# A nanobody against formylmethanofuran dehydrogenase

The target was formylmethanofuran dehydrogenase from Candidatus Methanollivieraceae, possibly a single domain of it. Its site combined hydrophobic helical surfaces with a strand and loops rich in acidic residues.

Target sequence: MTFDLTIVTYEDRDIFREEDIFSESYIERAAVIELDEEEMKRYGVSEGENILLHNDDGEVVVKVKRSEEEGGGIGYMPRSPWSSILLSEETKGGILGYKHIKVNAKKTNAPVTDLKVLFK

Starting nanobody: QVQLQESGGGLVQPGGSLRLSCAASGRTIRRFFVSWFRQAPGKEREFVAVAIPNTDEIFYADSVQGRFTVSRDDAKNTVYLQMNSLKPEDTAVYYCAIIDARLVLDGLAYWGQGTQVTVSA

All structures and binding outcomes here were computed rather than measured. Numbering runs sequentially along each chain, not by an antibody scheme. Each trial edited the reference, meaning the best nanobody so far.

## Trial 1

Ile98Gln with Val104Tyr was expected to hurt binding. In CDR3, binder Val104 had rested against target Glu59 and Leu118, while binder Ile98 only grazed target Phe119. The variant could not be placed reliably, so the cause stayed unclear.

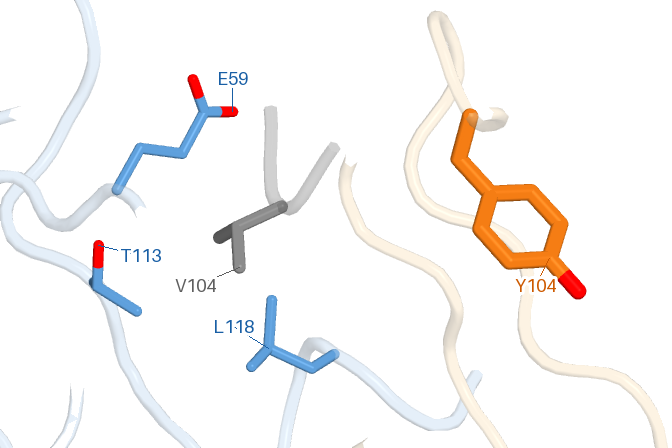
Val104Tyr overlaid on the earlier pose near target Glu59, Thr113 and Leu118, with the old side chain gray, the new orange and the target blue. These views use one predicted model apiece and draw its polar contacts as dashes; the discussion ignores those that don't recur across predictions.

## Trial 2

Arg30Lys and Phe59Glu were also expected to hurt. Binder Arg30 had formed a salt bridge with target Glu89, and binder Phe59 had covered target Ile21 and Pro81. No trustworthy pose emerged, but a carboxylate plausibly suited that nonpolar patch poorly.

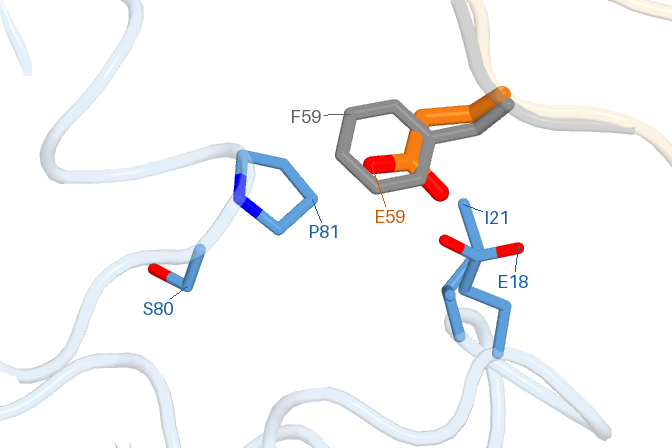
Phe59Glu overlaid on the earlier pose, near target Glu18, Ile21 and Pro81.

## Trial 3

Asn54Arg and Glu57Met, both in CDR2, were expected to help greatly, and the variant became the reference. Where the asparagine had made only glancing contact, the arginine hydrogen-bonded to the backbone of target Ser84, Ile85 and Leu87. These lay around a helix end, where exposed carbonyls can welcome a positive charge.

The methionine traded glutamate's hydrogen bond to target Ser84 for packing against target Phe16, Arg79 and Ser80. The pose shifted, and binder Arg30 and Arg31 lost their salt bridges. Either edit could have driven the gain.

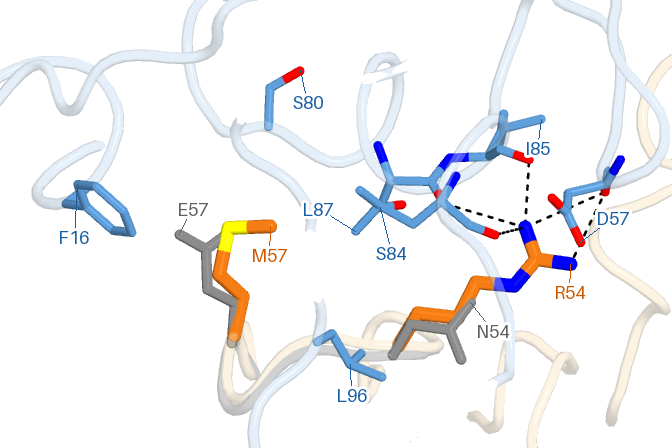
Asn54Arg and Glu57Met near target Phe16, Ser80, Ser84, Ile85 and Leu87, with the old binder overlaid on the new pose.

## Trial 4

Asp56Glu with Arg102Lys was expected to help, and both were carried forward. Binder Lys102 hydrogen-bonded to the backbone of target Asp56, whereas the arginine had leaned on target Asp57. Binder position 56 lost a faint contact with target Arg79. The new bond seemed the likelier explanation, though the edits were not separated.

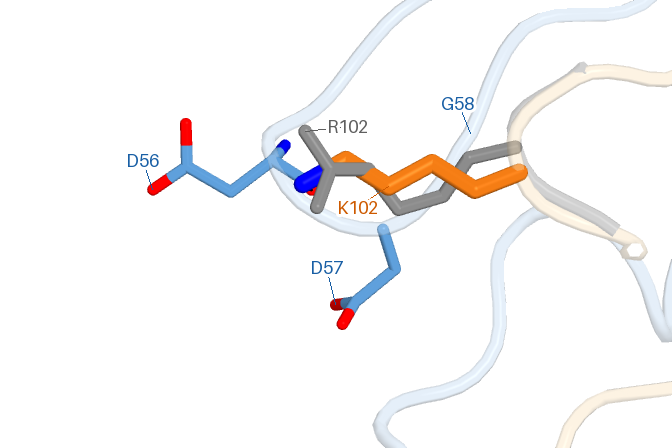
Arg102Lys beside target Asp56, Asp57 and Gly58.

## Trial 5

The CDR1 edits Arg31Tyr and Ser35Pro were expected to hurt badly. In the reference, binder Arg31 paired with target Glu89, and binder Ser35 lay against target Phe119. The variant had no dependable pose. Tyrosine removed the charge, and proline may have distorted the binder's strand.

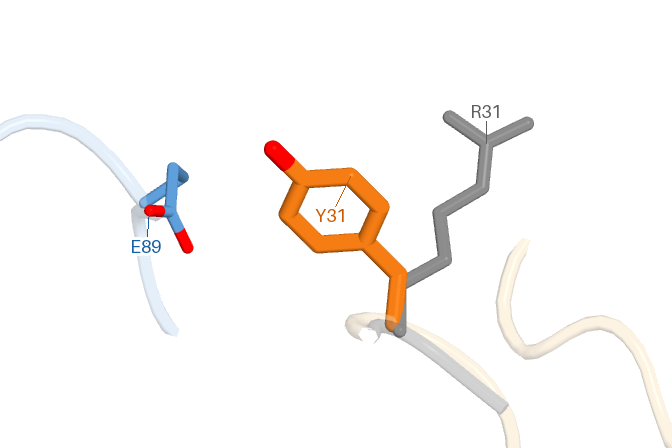
Arg31Tyr beside target Glu89.

## Trial 6

Ile29Leu with Arg54Lys was expected to leave binding about unchanged, so the reference stood. Binder position 29 made no lasting contact either way. The lysine kept the backbone bonds to target Ser84, Ile85 and Leu87 but lost the one to Asp57, suggesting that it could do much of arginine's job.

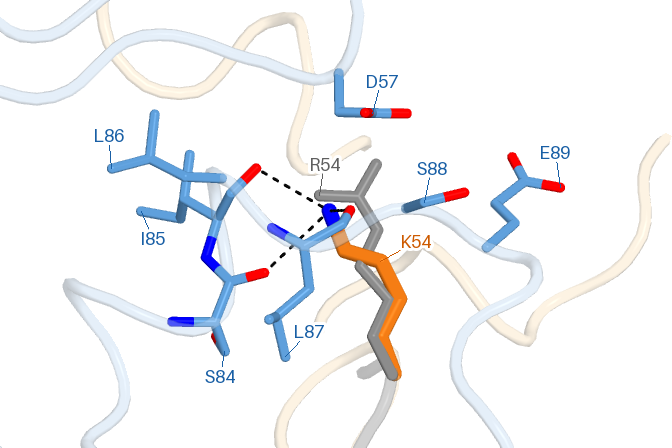
Arg54Lys among target Asp57, Ser84, Ile85, Leu87 and Glu89.

## Trial 7

Together, Ser35Gly and Arg54Ser were expected to hurt severely. The glycine scarcely reached target Phe119, and the new serine at binder position 54 lost the backbone hydrogen bonds around the target's helix end. Both replacements were probably too small to reach their partners.

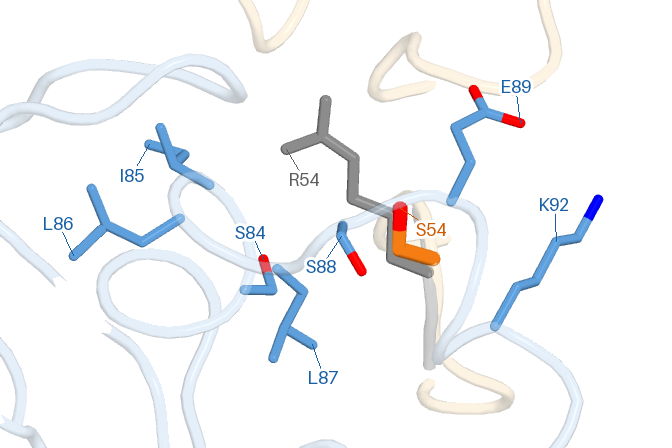
Arg54Ser near target Ser84, Ile85, Leu87 and Lys92.

## Trial 8

Ser35Leu and Lys102Arg were expected to hurt greatly. The leucine touched target Leu118 as well as Phe119, but binder Ala97 lost its contact with that ring, perhaps through crowding. The arginine gave up the backbone bond to target Asp56.

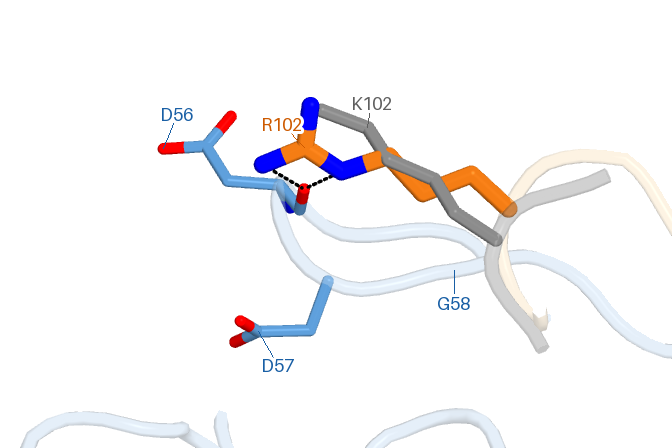
Lys102Arg beside target Asp56, Asp57 and Gly58.

## Trial 9

In CDR3, Gly107Asp with Ala109Gly was expected to hurt badly. Binder Ala109 had joined target Leu118 through a main-chain hydrogen bond and rested on target Phe119; glycine did neither. The aspartate merely brushed target Val117, and the pose moved. Losing the methyl group and gaining flexibility may have loosened the loop.

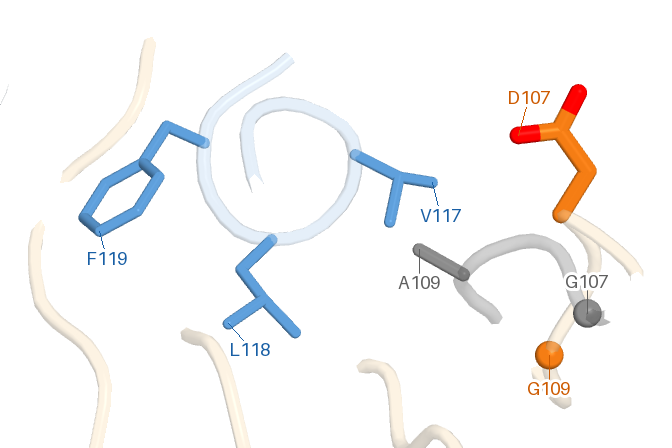
Ala109Gly and Gly107Asp near target Val117, Leu118 and Phe119.

## Trial 10

Lys102Arg, now paired with Leu108Val, was expected to hurt. This time the arginine kept the backbone bond to target Asp56, so that bond could not explain the result. The valine lost a marginal contact with target Leu118. Perhaps more importantly, target Phe119 exchanged binder Ser35 and Ala97 for binder Phe47 and Val50 as neighbours.

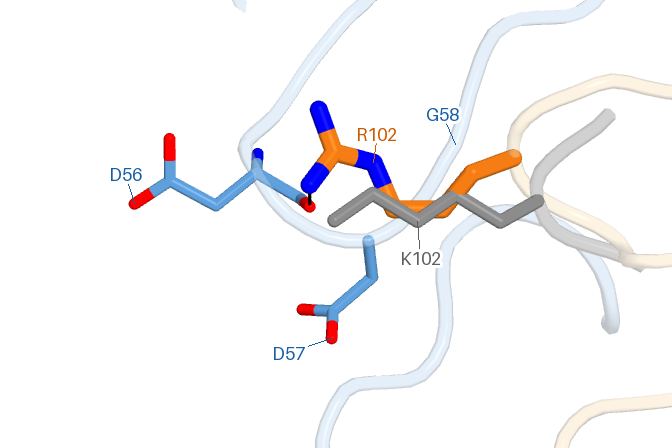
Lys102Arg with target Asp56, Asp57 and Gly58.

## Trial 11

Phe33Tyr and Ser35Met were expected to hurt severely. Binder Phe33 had sat among target Pro81, Ile85 and Leu115, with binder Ser35 against target Phe119. An added hydroxyl and a longer neighbour may have fitted poorly, but without a reliable pose this remained conjecture.

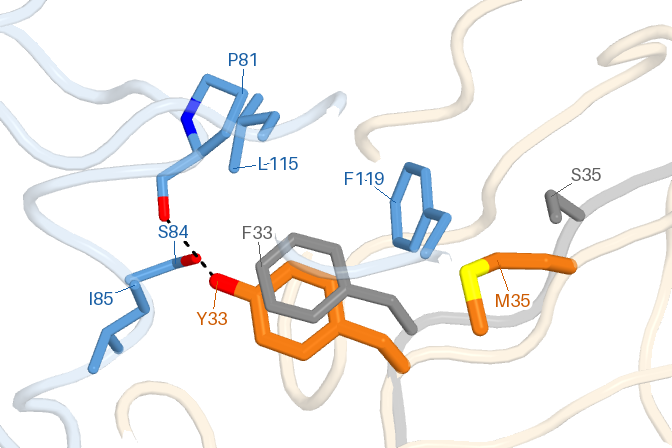
Phe33Tyr and Ser35Met near target Pro81, Ile85, Leu115 and Phe119.

## Trial 12

Arg54Lys with Ala101Ser was expected to help, giving a new reference. The lysine again bonded to the backbone of target Ser84, Ile85 and Leu87, while the serine, like alanine, only skimmed target Ile85. A close approach between binder Asp106 and the similarly charged target Glu59 disappeared. That had also happened in trial 6 without a gain, so the contacts did not explain the difference.

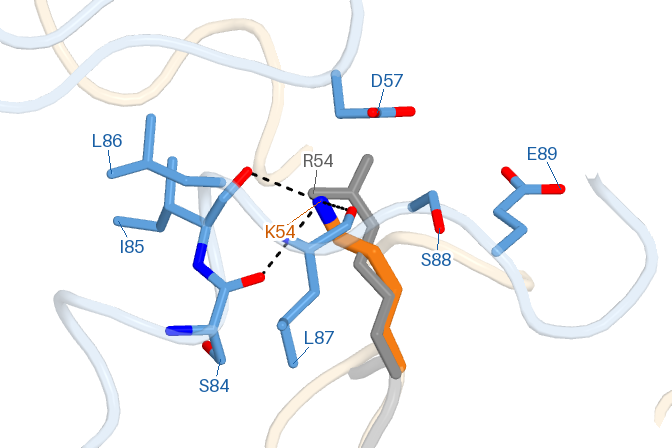
Arg54Lys near target Asp57, Ser84, Ile85, Leu87 and Glu89.

## Trial 13

Combining Lys54Tyr with Lys102Arg was expected to hurt greatly. The tyrosine lay along target Leu87, Ser88, Glu89 and Lys92 but made none of lysine's backbone bonds, and the arginine lost the bond to target Asp56. Packing apparently could not replace these polar contacts, even with a salt bridge restored between binder Arg30 and target Glu89.

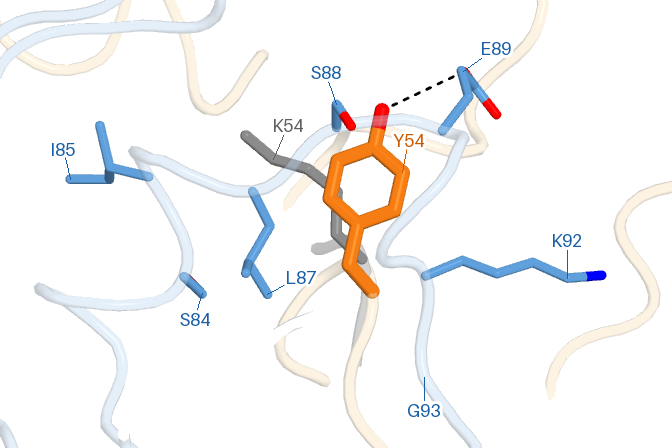
Lys54Tyr beside target Leu87, Ser88, Glu89 and Lys92.

## Trial 14

Lys54Asp and Phe59Arg were expected to hurt badly. In a shifted pose, the aspartate formed a salt bridge with target Arg79 but lost the bonds at the helix end, whose carbonyls a carboxylate cannot donate to. The arginine kept contact with target Ile21 but lost target Phe16 and Pro81, consistent with that patch preferring a nonpolar partner.

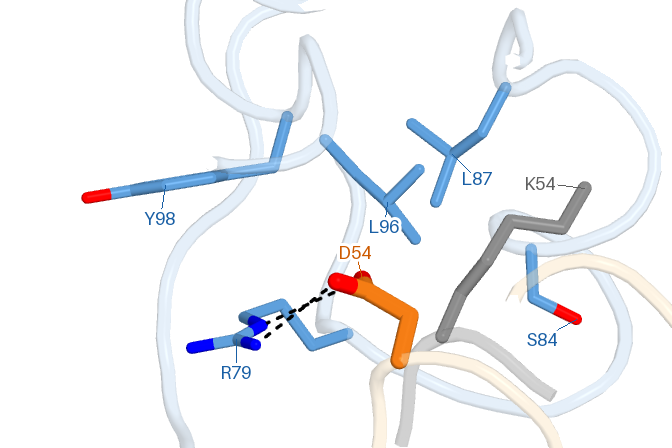
Lys54Asp near target Arg79, Ser84 and Leu87, with the old binder overlaid on the new pose.

## Trial 15

Val104Phe with Leu105Pro was expected to make little difference and was not kept. The phenylalanine retained valine's contacts with target Ile85, Thr113, Leu115 and Leu118 and added Val117. The proline left target Glu59 for Thr113 and Val117. Losses elsewhere, including some packing around target Phe119, may have offset the gains.

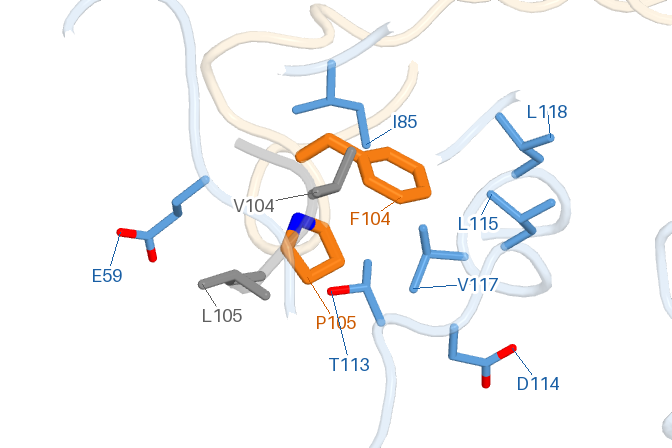
Val104Phe and Leu105Pro among target Glu59, Ile85, Thr113, Val117 and Leu118.

## Trial 16

Arg30Ser and Lys54Asn were expected to hurt. The serine gained a hydrogen bond to target Glu89. The asparagine held the backbone bond to target Leu87 but not those to Ser84 and Ile85, probably being too short. New salt bridges elsewhere did not make up the deficit.

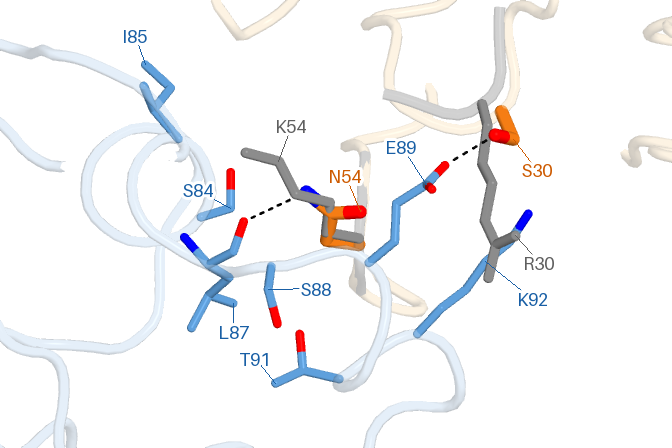
Lys54Asn and Arg30Ser near target Ser84, Ile85, Leu87 and Glu89.

## Trial 17

Phe33Tyr, this time with Leu108Ile, was expected to hurt severely. The tyrosine hydrogen-bonded to the backbone of target Pro81 and touched Leu118, but left Ile85 and Leu115. The isoleucine made no stable contact. Binder Ser35, Ala97 and Ile99 all came off target Phe119, suggesting that accommodating the hydroxyl disturbed nearby packing.

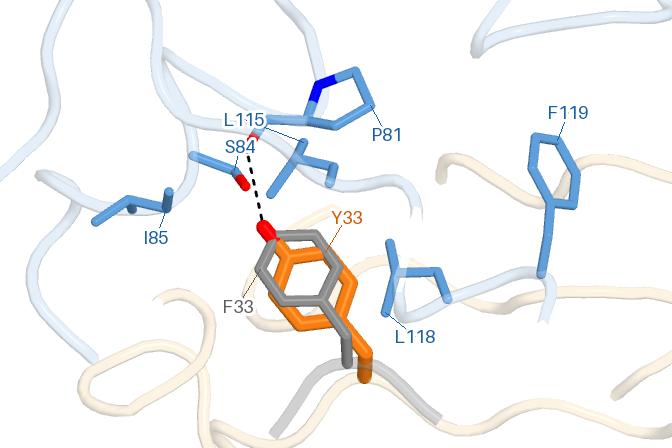
Phe33Tyr among target Pro81, Ile85, Leu115, Leu118 and Phe119.

## Trial 18

Phe33Leu with Met57Lys was expected to hurt greatly. Of the earlier contacts, the leucine kept only target Ile85 and the new lysine only target Phe16. Binder Lys54 and Lys102 also lost their backbone bonds to target Ser84 and Asp56, respectively. A smaller hydrophobic group and a positive charge near target Arg79 could each have contributed.

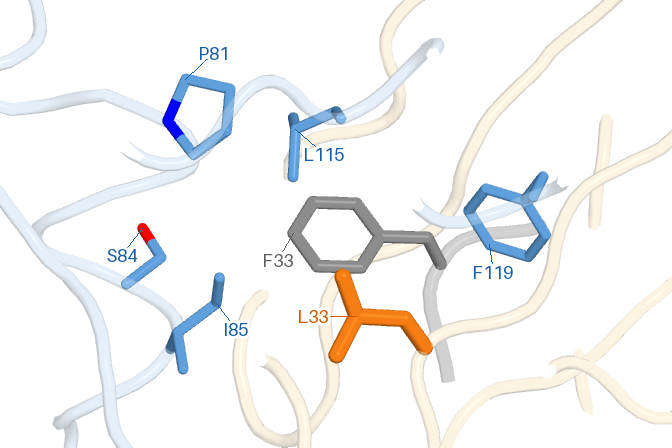
Phe33Leu near target Pro81, Ile85, Leu115 and Phe119.

## The resulting design

The best design came from trial 12 and was predicted to bind far better than the start, with a confidently modelled interface. It carried Asn54Lys, Asp56Glu, Glu57Met, Ala101Ser and Arg102Lys.

Final nanobody: QVQLQESGGGLVQPGGSLRLSCAASGRTIRRFFVSWFRQAPGKEREFVAVAIPKTEMIFYADSVQGRFTVSRDDAKNTVYLQMNSLKPEDTAVYYCAIIDSKLVLDGLAYWGQGTQVTVSA

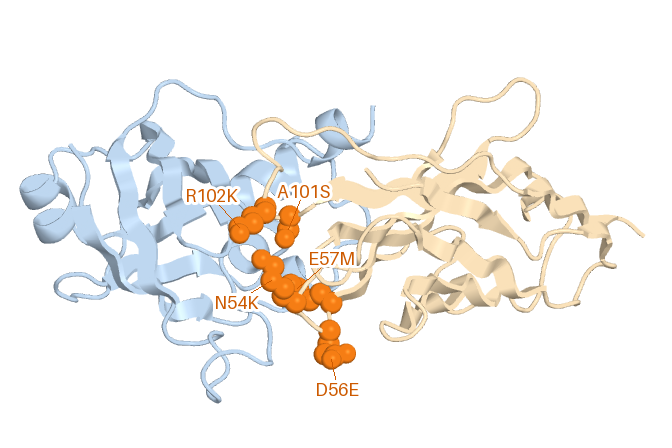
The final complex, with the target pale blue, the binder pale orange and side chains differing from the start as orange spheres.

## What the target wanted

Because edits came in pairs, individual preferences remained inferences. The predictions favored a long, positive hydrogen-bond donor, lysine or arginine, at binder position 54 to meet the backbone of target Ser84, Ile85 and Leu87. Nearby, they favored nonpolar cover: binder Phe33 on target Pro81, Ile85 and Leu115, binder Met57 on target Phe16, and binder Phe59 on target Phe16, Ile21 and Pro81.

They also favored keeping target Phe119 enclosed by binder Ser35, Phe37, Ala97, Ile99, Ala109 and Trp111. At binder position 102, beside the target's acidic loop, designs with lysine fared better than those with arginine. Binder positions 104 and 105 tolerated another nonpolar pair.

The binder edits to avoid, on these predictions, were short, acidic or aromatic residues at position 54, charges at 57 or 59, tyrosine or leucine at 33, glycine at 109, and glycine, proline or bulky residues at 35. Extra salt bridges did not rescue designs that had lost the backbone bonds at the helix end or the hydrophobic packing beside it.